# Fitting a nanobody to the helices of an ATP-cone domain

How do we cover a hydrophobic patch while satisfying the charged and polar groups around it? Our target, an ATP-cone domain-containing protein from Candidatus Curtissbacteria, poses that problem on a helical surface where leucine and isoleucine lie among aspartates, arginines and glutamines.

Here is the target: MRLQVIKRDSSVEDFDQDKIARVVTAAGLKPSEGLDLAIRIGQWVQILEKSQITTYALREKIIEELQKVNPTVTQFYSQYEKQKDASS

And here is our starting nanobody: QVQLVESGGGLVQAGGSLRLSCAASGRTSSIQLTGWFRQAPGKEREIVGAILGSGSFTYYADSVRGRVTISRDYAQNTVYLQMNSLKPEDTAVYYCAALVGLLSSGSLKPSDFDYWGQGTQVTVSS

This is the structural model for those sequences.
């Protein structure tokens, strides 16, 4: 069964590793760094052995991994995600 | 557990194009990343580019950026390397490689990849 992500509005979407790579690269990571981060997130998800996670849990893990790579990009990503929460 | 076979190499004139194929078999669902590498005579094996095992996101080395495209055919478990505007310095043996294990660092080095094809020769004449 594929992992699903539960959004704040309770809707569900499939976990999308490709989207993670695109989003963090758009936030300022080099493409090679975005690939590496997306792979690390996918491996973490497999270790959880869950069928669902919240967008909050996913976002926190992305922030954790981003901090190891580029604190400036992490700050930009965090601000953008906070703004999305406020306007939802 | 994963087998990779490259094809499509050959002799091509400078300025020409060539498409390489990497057919995967075995436990292909375990592939996290497929990479294309090349090794010119007397040089170290170097990355050309890579594609996520589950998607379309790609990386290209600066030396080939704008001249190559990596794509996937899910039905055939095949990854392609389209090379355009070929130069004599692109002459090398080209390898595809698969990462299925744990990623150790953010560098896409040959040592990060678990399975390798046999290689296919690309020769670019002037």
């Amino acid at each position: 069964m594929r992992l699903q992500v539960i959004k704040r509005d309770s809707s569900v979407e499939d976990f999308d590793q490709d989207k993670i790579a695109r989003v963090v690269t758009a936030a300022g990571l080099k493409p090679s760094e975005g690939l590496d981060l997306a792979i690390r997130i996918g491996q973490w998800v497999q270790i959880l052995e869950k069928s669902q996670i919240t967008t909050y849990a996913l976002r926190e893990k992305i922030i954790e991994e981003l901090q190891k790579v580029n604190p400036t990009v992490t700050q930009f990503y965090s601000q953008y995600e906070k703004q999305k929460d406020a306007s939802s | 557990q994963v087998q990779l076979v490259e094809s499509g190499g050959g002799l091509v004139q400078a300025g020409g194009s060539l498409r390489l194929s990497c057919a995967a078999s075995g436990r292909t669902s375990s592939i996290q990343l497929t990479g294309w590498f090349r090794q010119a005579p007397g040089k170290e094996r170097e990355i050309v580019g890579a594609i996520l095992g589950s998607g379309s996101f790609t990386y290209y080395a600066d030396s080939v950026r704008g001249r190559v495209t990596i794509s996937r055919d899910y039905a055939q478990n095949t990854v392609y390397l389209q090379m355009n505007s070929l130069k004599p310095e692109d002459t090398a043996v080209y390898y595809c490689a698969a990462l299925v294990g744990l990623l150790s660092s953010g560098s896409l080095k040959p040592s990060d990849f678990d399975y390798w094809g046999q290689g296919t020769q690309v020769t670019v004449s002037s």

Every structure and outcome here comes from prediction rather than measurement. We compare each variant with the reference, the best design so far, and number residues sequentially along each chain, without an antibody scheme.

## Ser56→Gln

We begin in CDR2, where Ser56 hydrogen-bonds to target Asp18 through both backbone and side chain. With glutamine in place, the binder is predicted to roughly match the reference, so we keep serine. Only the backbone bond survives, suggesting that the hydroxyl is dispensable.

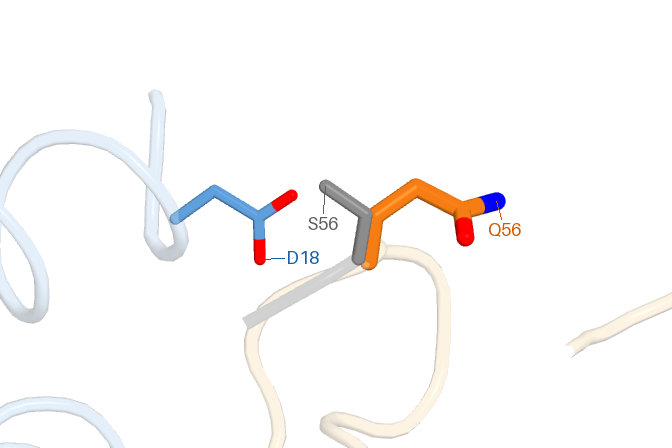
Ser56→Gln beside target Asp18, with the old side chain gray, the new one orange and the target blue. In every panel, a dashed line is a polar contact in that particular model; the text goes by what most predictions agree on, which may be fewer bonds.

## Phe57→Leu

Next door, Phe57 rests against target Asp18, Ala21, Arg22, Pro31 and Leu35, and its backbone bonds to Asp18. The leucine variant is predicted to show far weaker binding than the reference. No reliable bound arrangement emerges; leucine is hydrophobic, but probably cannot replace a broad, flat ring.

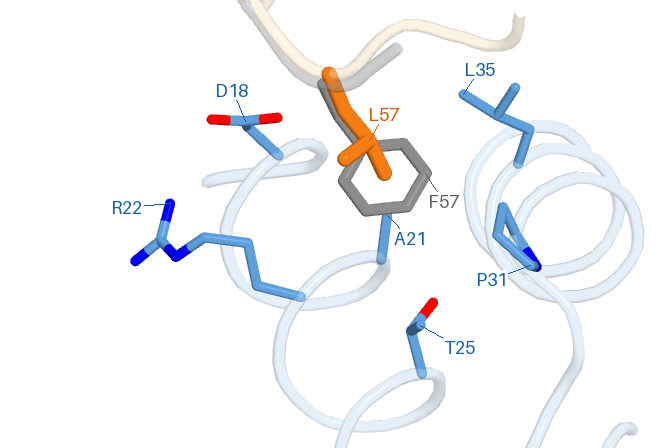
Phe57→Leu among target Asp18, Ala21, Arg22, Pro31 and Leu35.

## Phe57→Tyr

Now that same ring gains a hydroxyl. The modelled interaction is essentially undisturbed by this substitution, and phenylalanine stays. Tyrosine preserves the backbone bond and most of the packing, adding a hydrogen bond to target Thr25. The ring seems to be what matters.

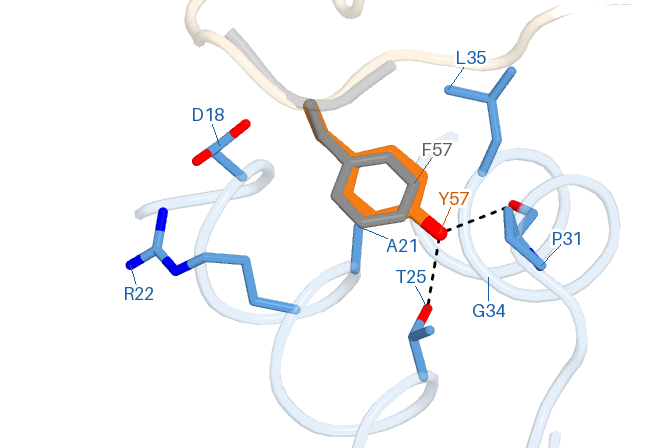
Phe57→Tyr with target Ala21, Arg22, Thr25, Pro31 and Leu35.

## Gly55→Tyr

Gly55, also in CDR2, only grazes target Asp18. With tyrosine in place, we expect the target to be engaged far worse than by the reference. The binder finds no convincing placement. Perhaps the loop lacks room here, or needs backbone angles that favor glycine.

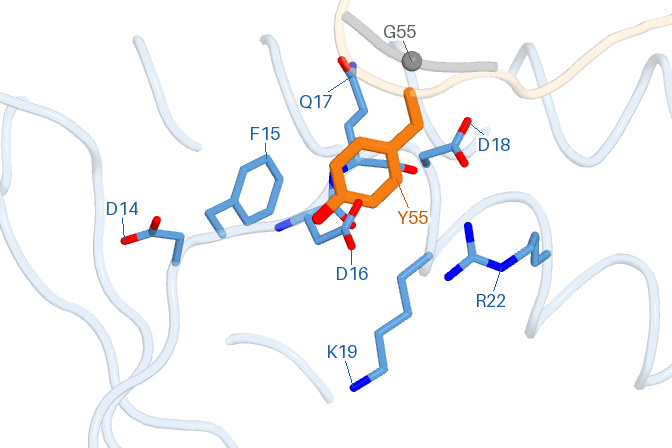
Gly55→Tyr laid onto the earlier pose, near target Asp16, Gln17 and Asp18.

## Gly55→Phe/Thr58→Asn

Here that glycine changes alongside Thr58, which has no stable target contact. If both substitutions are made, predicted binding is far poorer, and the bound geometry is uncertain. This fits a need for glycine, although we cannot separate out the asparagine's effect.

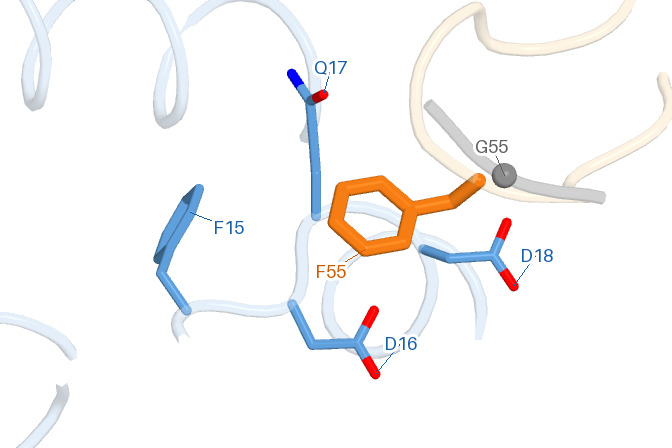
Gly55→Phe laid onto the earlier pose, near target Phe15 through Asp18.

## Phe57→Ser

We return to the ring lying across target Ala21, Arg22, Pro31 and Leu35. When serine replaces it, modelled contact with the target weakens sharply. No dependable complex forms, plausibly because a small polar side chain leaves that surface uncovered.

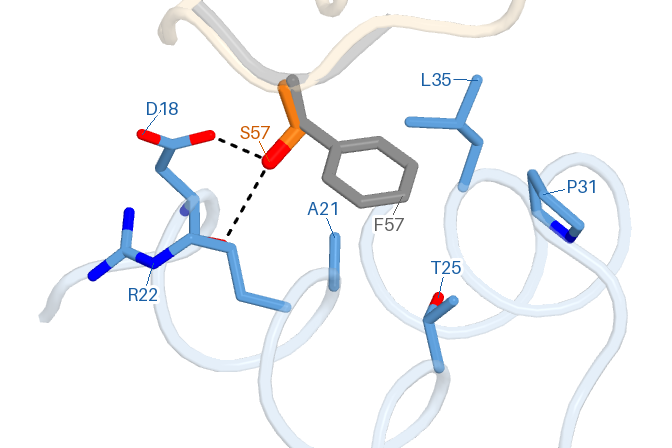
Phe57→Ser facing target Ala21, Arg22, Pro31 and Leu35.

## Leu52→Met/Ser56→Gly/Leu102→Tyr

Leu52 in CDR2 meets target Gln17, Asp18, Leu35 and Ile39. Binder Ser56 bonds to Asp18, and Leu102 in CDR3 leans on target Gln43. With all three replaced, the binder is predicted to underperform the reference. Either leucine's shape may matter, but without a trustworthy structure we cannot assign blame.

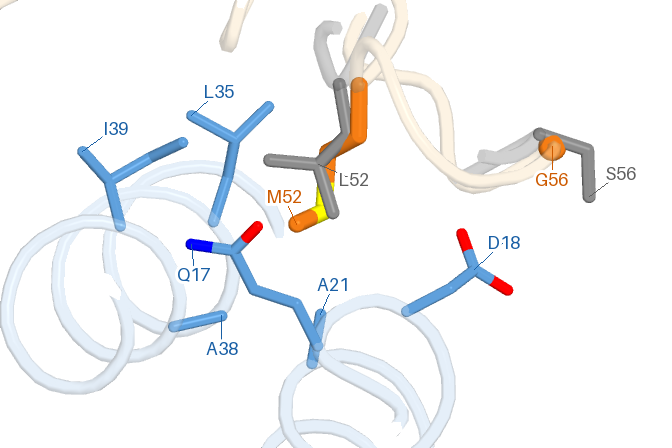
Leu52→Met/Ser56→Gly near target Gln17, Asp18, Leu35 and Ile39.

## Leu33→Ala/Phe57→Lys

Leu33 in CDR1 covers target Leu35 and Ile39, and binder Phe57 also reaches Leu35. This variant is expected to bind far more weakly than the reference. Its placement is unresolved. Losing the ring could suffice, given the earlier substitutions there, so the alanine's cost remains unknown.

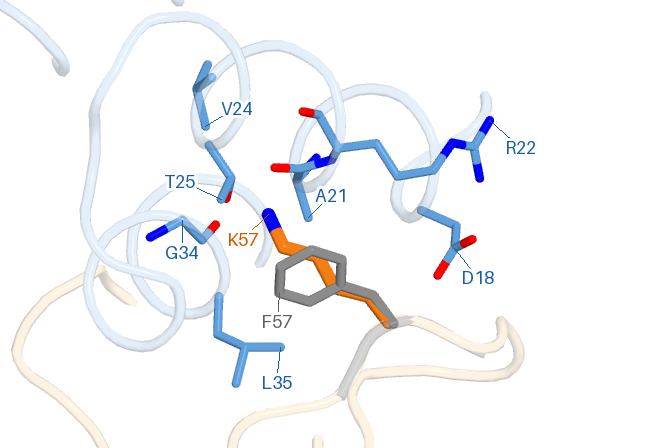
Phe57→Lys laid onto the earlier pose, near target Asp18, Arg22 and Leu35.

## Gln32→Leu/Gly55→Pro/Leu102→Phe

Gln32 in CDR1 brushes target Gln17, Ile39, Gln43 and Gln46. Binder Gly55 skims Asp18, while binder Leu102 lies against Gln43. If all three change, we expect poorer binding. No clear complex emerges; proline may distort CDR2, but this variant does not isolate it.

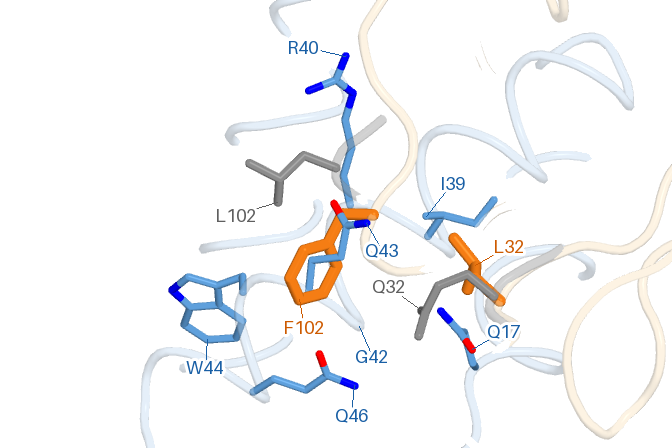
Gln32→Leu/Leu102→Phe laid onto the earlier pose, near target Ile39, Gln43 and Gln46.

## Tyr59→Ser

Tyr59 in CDR2 sits against target Pro31, Ser32 and Leu35. When serine replaces it, contact with the target is predicted to strengthen, and this becomes our reference. Serine still touches Pro31 and Leu35 and now hydrogen-bonds to the backbone of Ser32. Its short reach probably puts a hydroxyl where tyrosine could not.

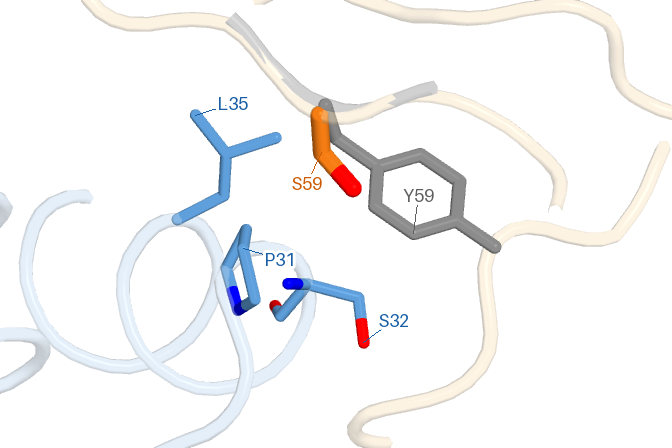
Tyr59→Ser beside target Pro31, Ser32 and Leu35.

## Ala50→Ile/Leu52→Trp/Ser105→His

In CDR2, Ala50 just reaches target Leu35, which binder Leu52 covers along with target Ile39. Ser105 in CDR3 grazes target Asp36 and Arg40. With these substitutions, the target is engaged far worse in the prediction than by the reference. No reliable arrangement appears, and since every side chain grows, crowding is plausible.

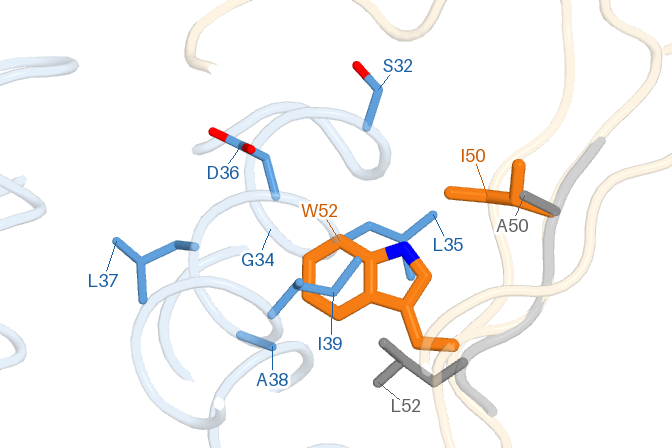
Ala50→Ile/Leu52→Trp laid onto the earlier pose, near target Leu35, Asp36 and Ile39.

## Ala50→Arg/Leu108→Tyr

Both Ala50 and CDR3's Leu108 make only glancing contact with target Leu35. With this pair in place, the binder is predicted to outperform the reference, so we carry both forward.

Arg50 lies along target Ser32 and Leu35 and forms a salt bridge with Asp36, while binder Tyr108 has no lasting contact. The binder's Leu103 backbone now bonds to target Gln43, and its Ser107 to Asp36, though its Phe57 loses target Thr25 and its Ser59 loses Leu35. Charge pairing is an attractive explanation, but neither substitution is tested alone.

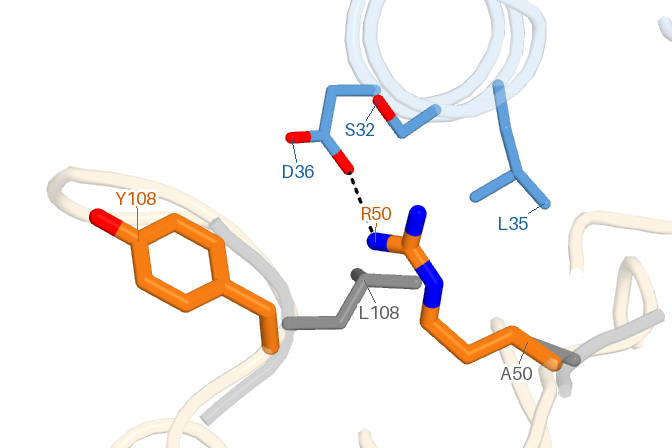
Ala50→Arg/Leu108→Tyr with target Ser32, Leu35 and Asp36.

## Ser104→Trp

Ser104 in CDR3 has no persistent contact with the target. The tryptophan variant is expected to bind more weakly than the reference. The new ring finds no steady partner either, so the contacts do not explain the decline.

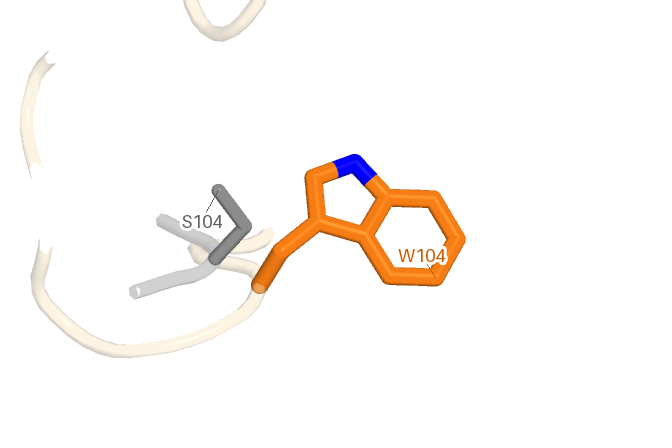
Ser104→Trp, with no target residue close enough to draw.

## Gly53→Ala

Gly53 in CDR2 likewise lacks a regular target partner. Due to the added methyl group, the modelled interaction is undermined. Alanine gains no stable contact, and binder Ser56 loses its side-chain bond to target Asp18. That bond seemed dispensable earlier, so its loss may signal a shifted loop.

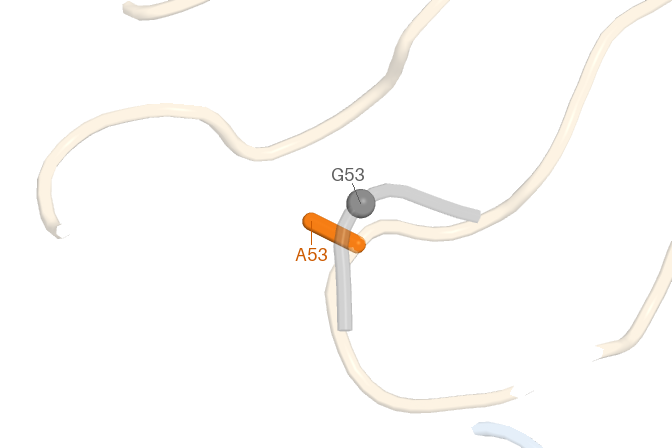
Gly53→Ala, with no target residue near enough to show.

## Arg50→Ala/Ser56→Gly/Ser104→Trp

In our reference, Arg50 pairs with target Asp36, Ser56 bonds to target Asp18, and Ser104 has no steady partner. With all three replaced, we expect the target to be engaged better, and this variant becomes the reference.

Ala50 scarcely reaches target Leu35, and Gly56 keeps the backbone bond. Trp104 now hydrogen-bonds to target Asp36 and lies against Ile39 and Arg40. Binder Leu52 gains target Ala38, the binder's Ser105 backbone bonds to Arg40, and its Tyr108 bonds to the target's Ser32 backbone. Meanwhile, binder Leu103 releases Ile39 and target Gln43, and binder Ser107 releases Asp36.

Why does tryptophan fare differently here? Removing arginine may free Asp36 for the indole NH and let CDR3 resettle, although the glycine could also contribute.

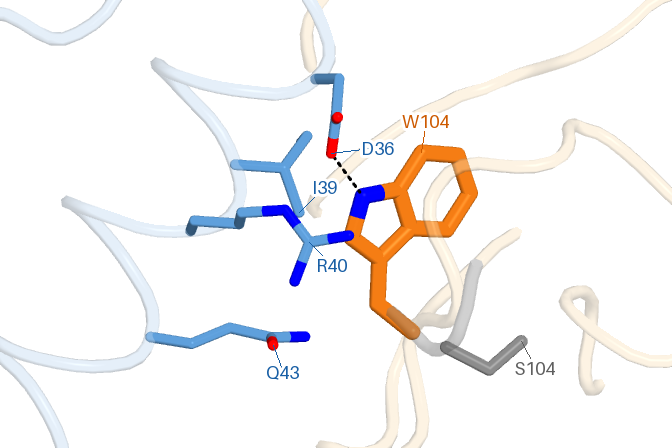
Ser104→Trp with target Asp36, Ile39, Arg40 and Gln43.

## Leu33→Lys/Ser59→Ile

Leu33 covers target Leu35 and Ile39, while binder Ser59 touches target Pro31 and bonds to the Ser32 backbone. If both change, predicted binding is far poorer, with no credible bound structure. Lysine brings charge to a hydrophobic patch and isoleucine removes a hydroxyl; either could be responsible.

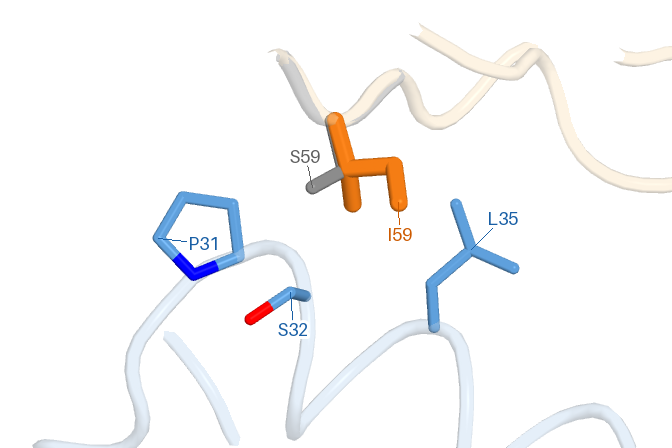
Ser59→Ile laid onto the earlier pose, beside target Pro31, Ser32 and Leu35.

## Ser56→Gly/Tyr59→Ser/Ser104→Trp/Leu108→Tyr

These net substitutions give our best design, predicted to bind far better than the start, with a confidently modelled interface.

Its sequence is: QVQLVESGGGLVQAGGSLRLSCAASGRTSSIQLTGWFRQAPGKEREIVGAILGSGGFTSYADSVRGRVTISRDYAQNTVYLQMNSLKPEDTAVYYCAALVGLLWSGSYKPSDFDYWGQGTQVTVSS

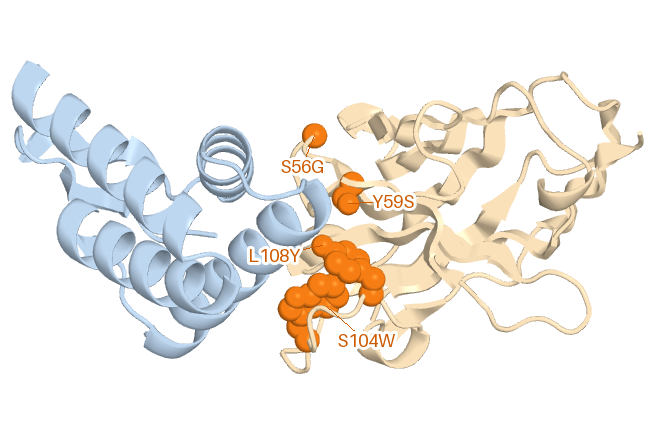
The final complex, with the target pale blue, the binder pale orange and side chains that differ from the start as orange spheres.

So what does this target want? The predictions favor hydrophobic cover over target Leu35 and Ile39, supplied here by binder Leu33, Leu52 and Leu99, together with an aromatic ring at binder position 57. Around that center, the binder's backbone bonds to target Asp18, Arg40 and Gln43.

They also favor serine at binder position 59, reaching the target's Ser32 backbone, and a partner for target Asp36. In the best design, binder Trp104 and Tyr108 fill that role, with small residues at positions 50 and 56.

Finally, they argue against losing the ring at binder position 57, enlarging Gly53 or Gly55, or adding Trp104 while Arg50 and Ser56 remain. Charge at position 33 and bulk at 52 also look risky, though we see those only alongside other substitutions.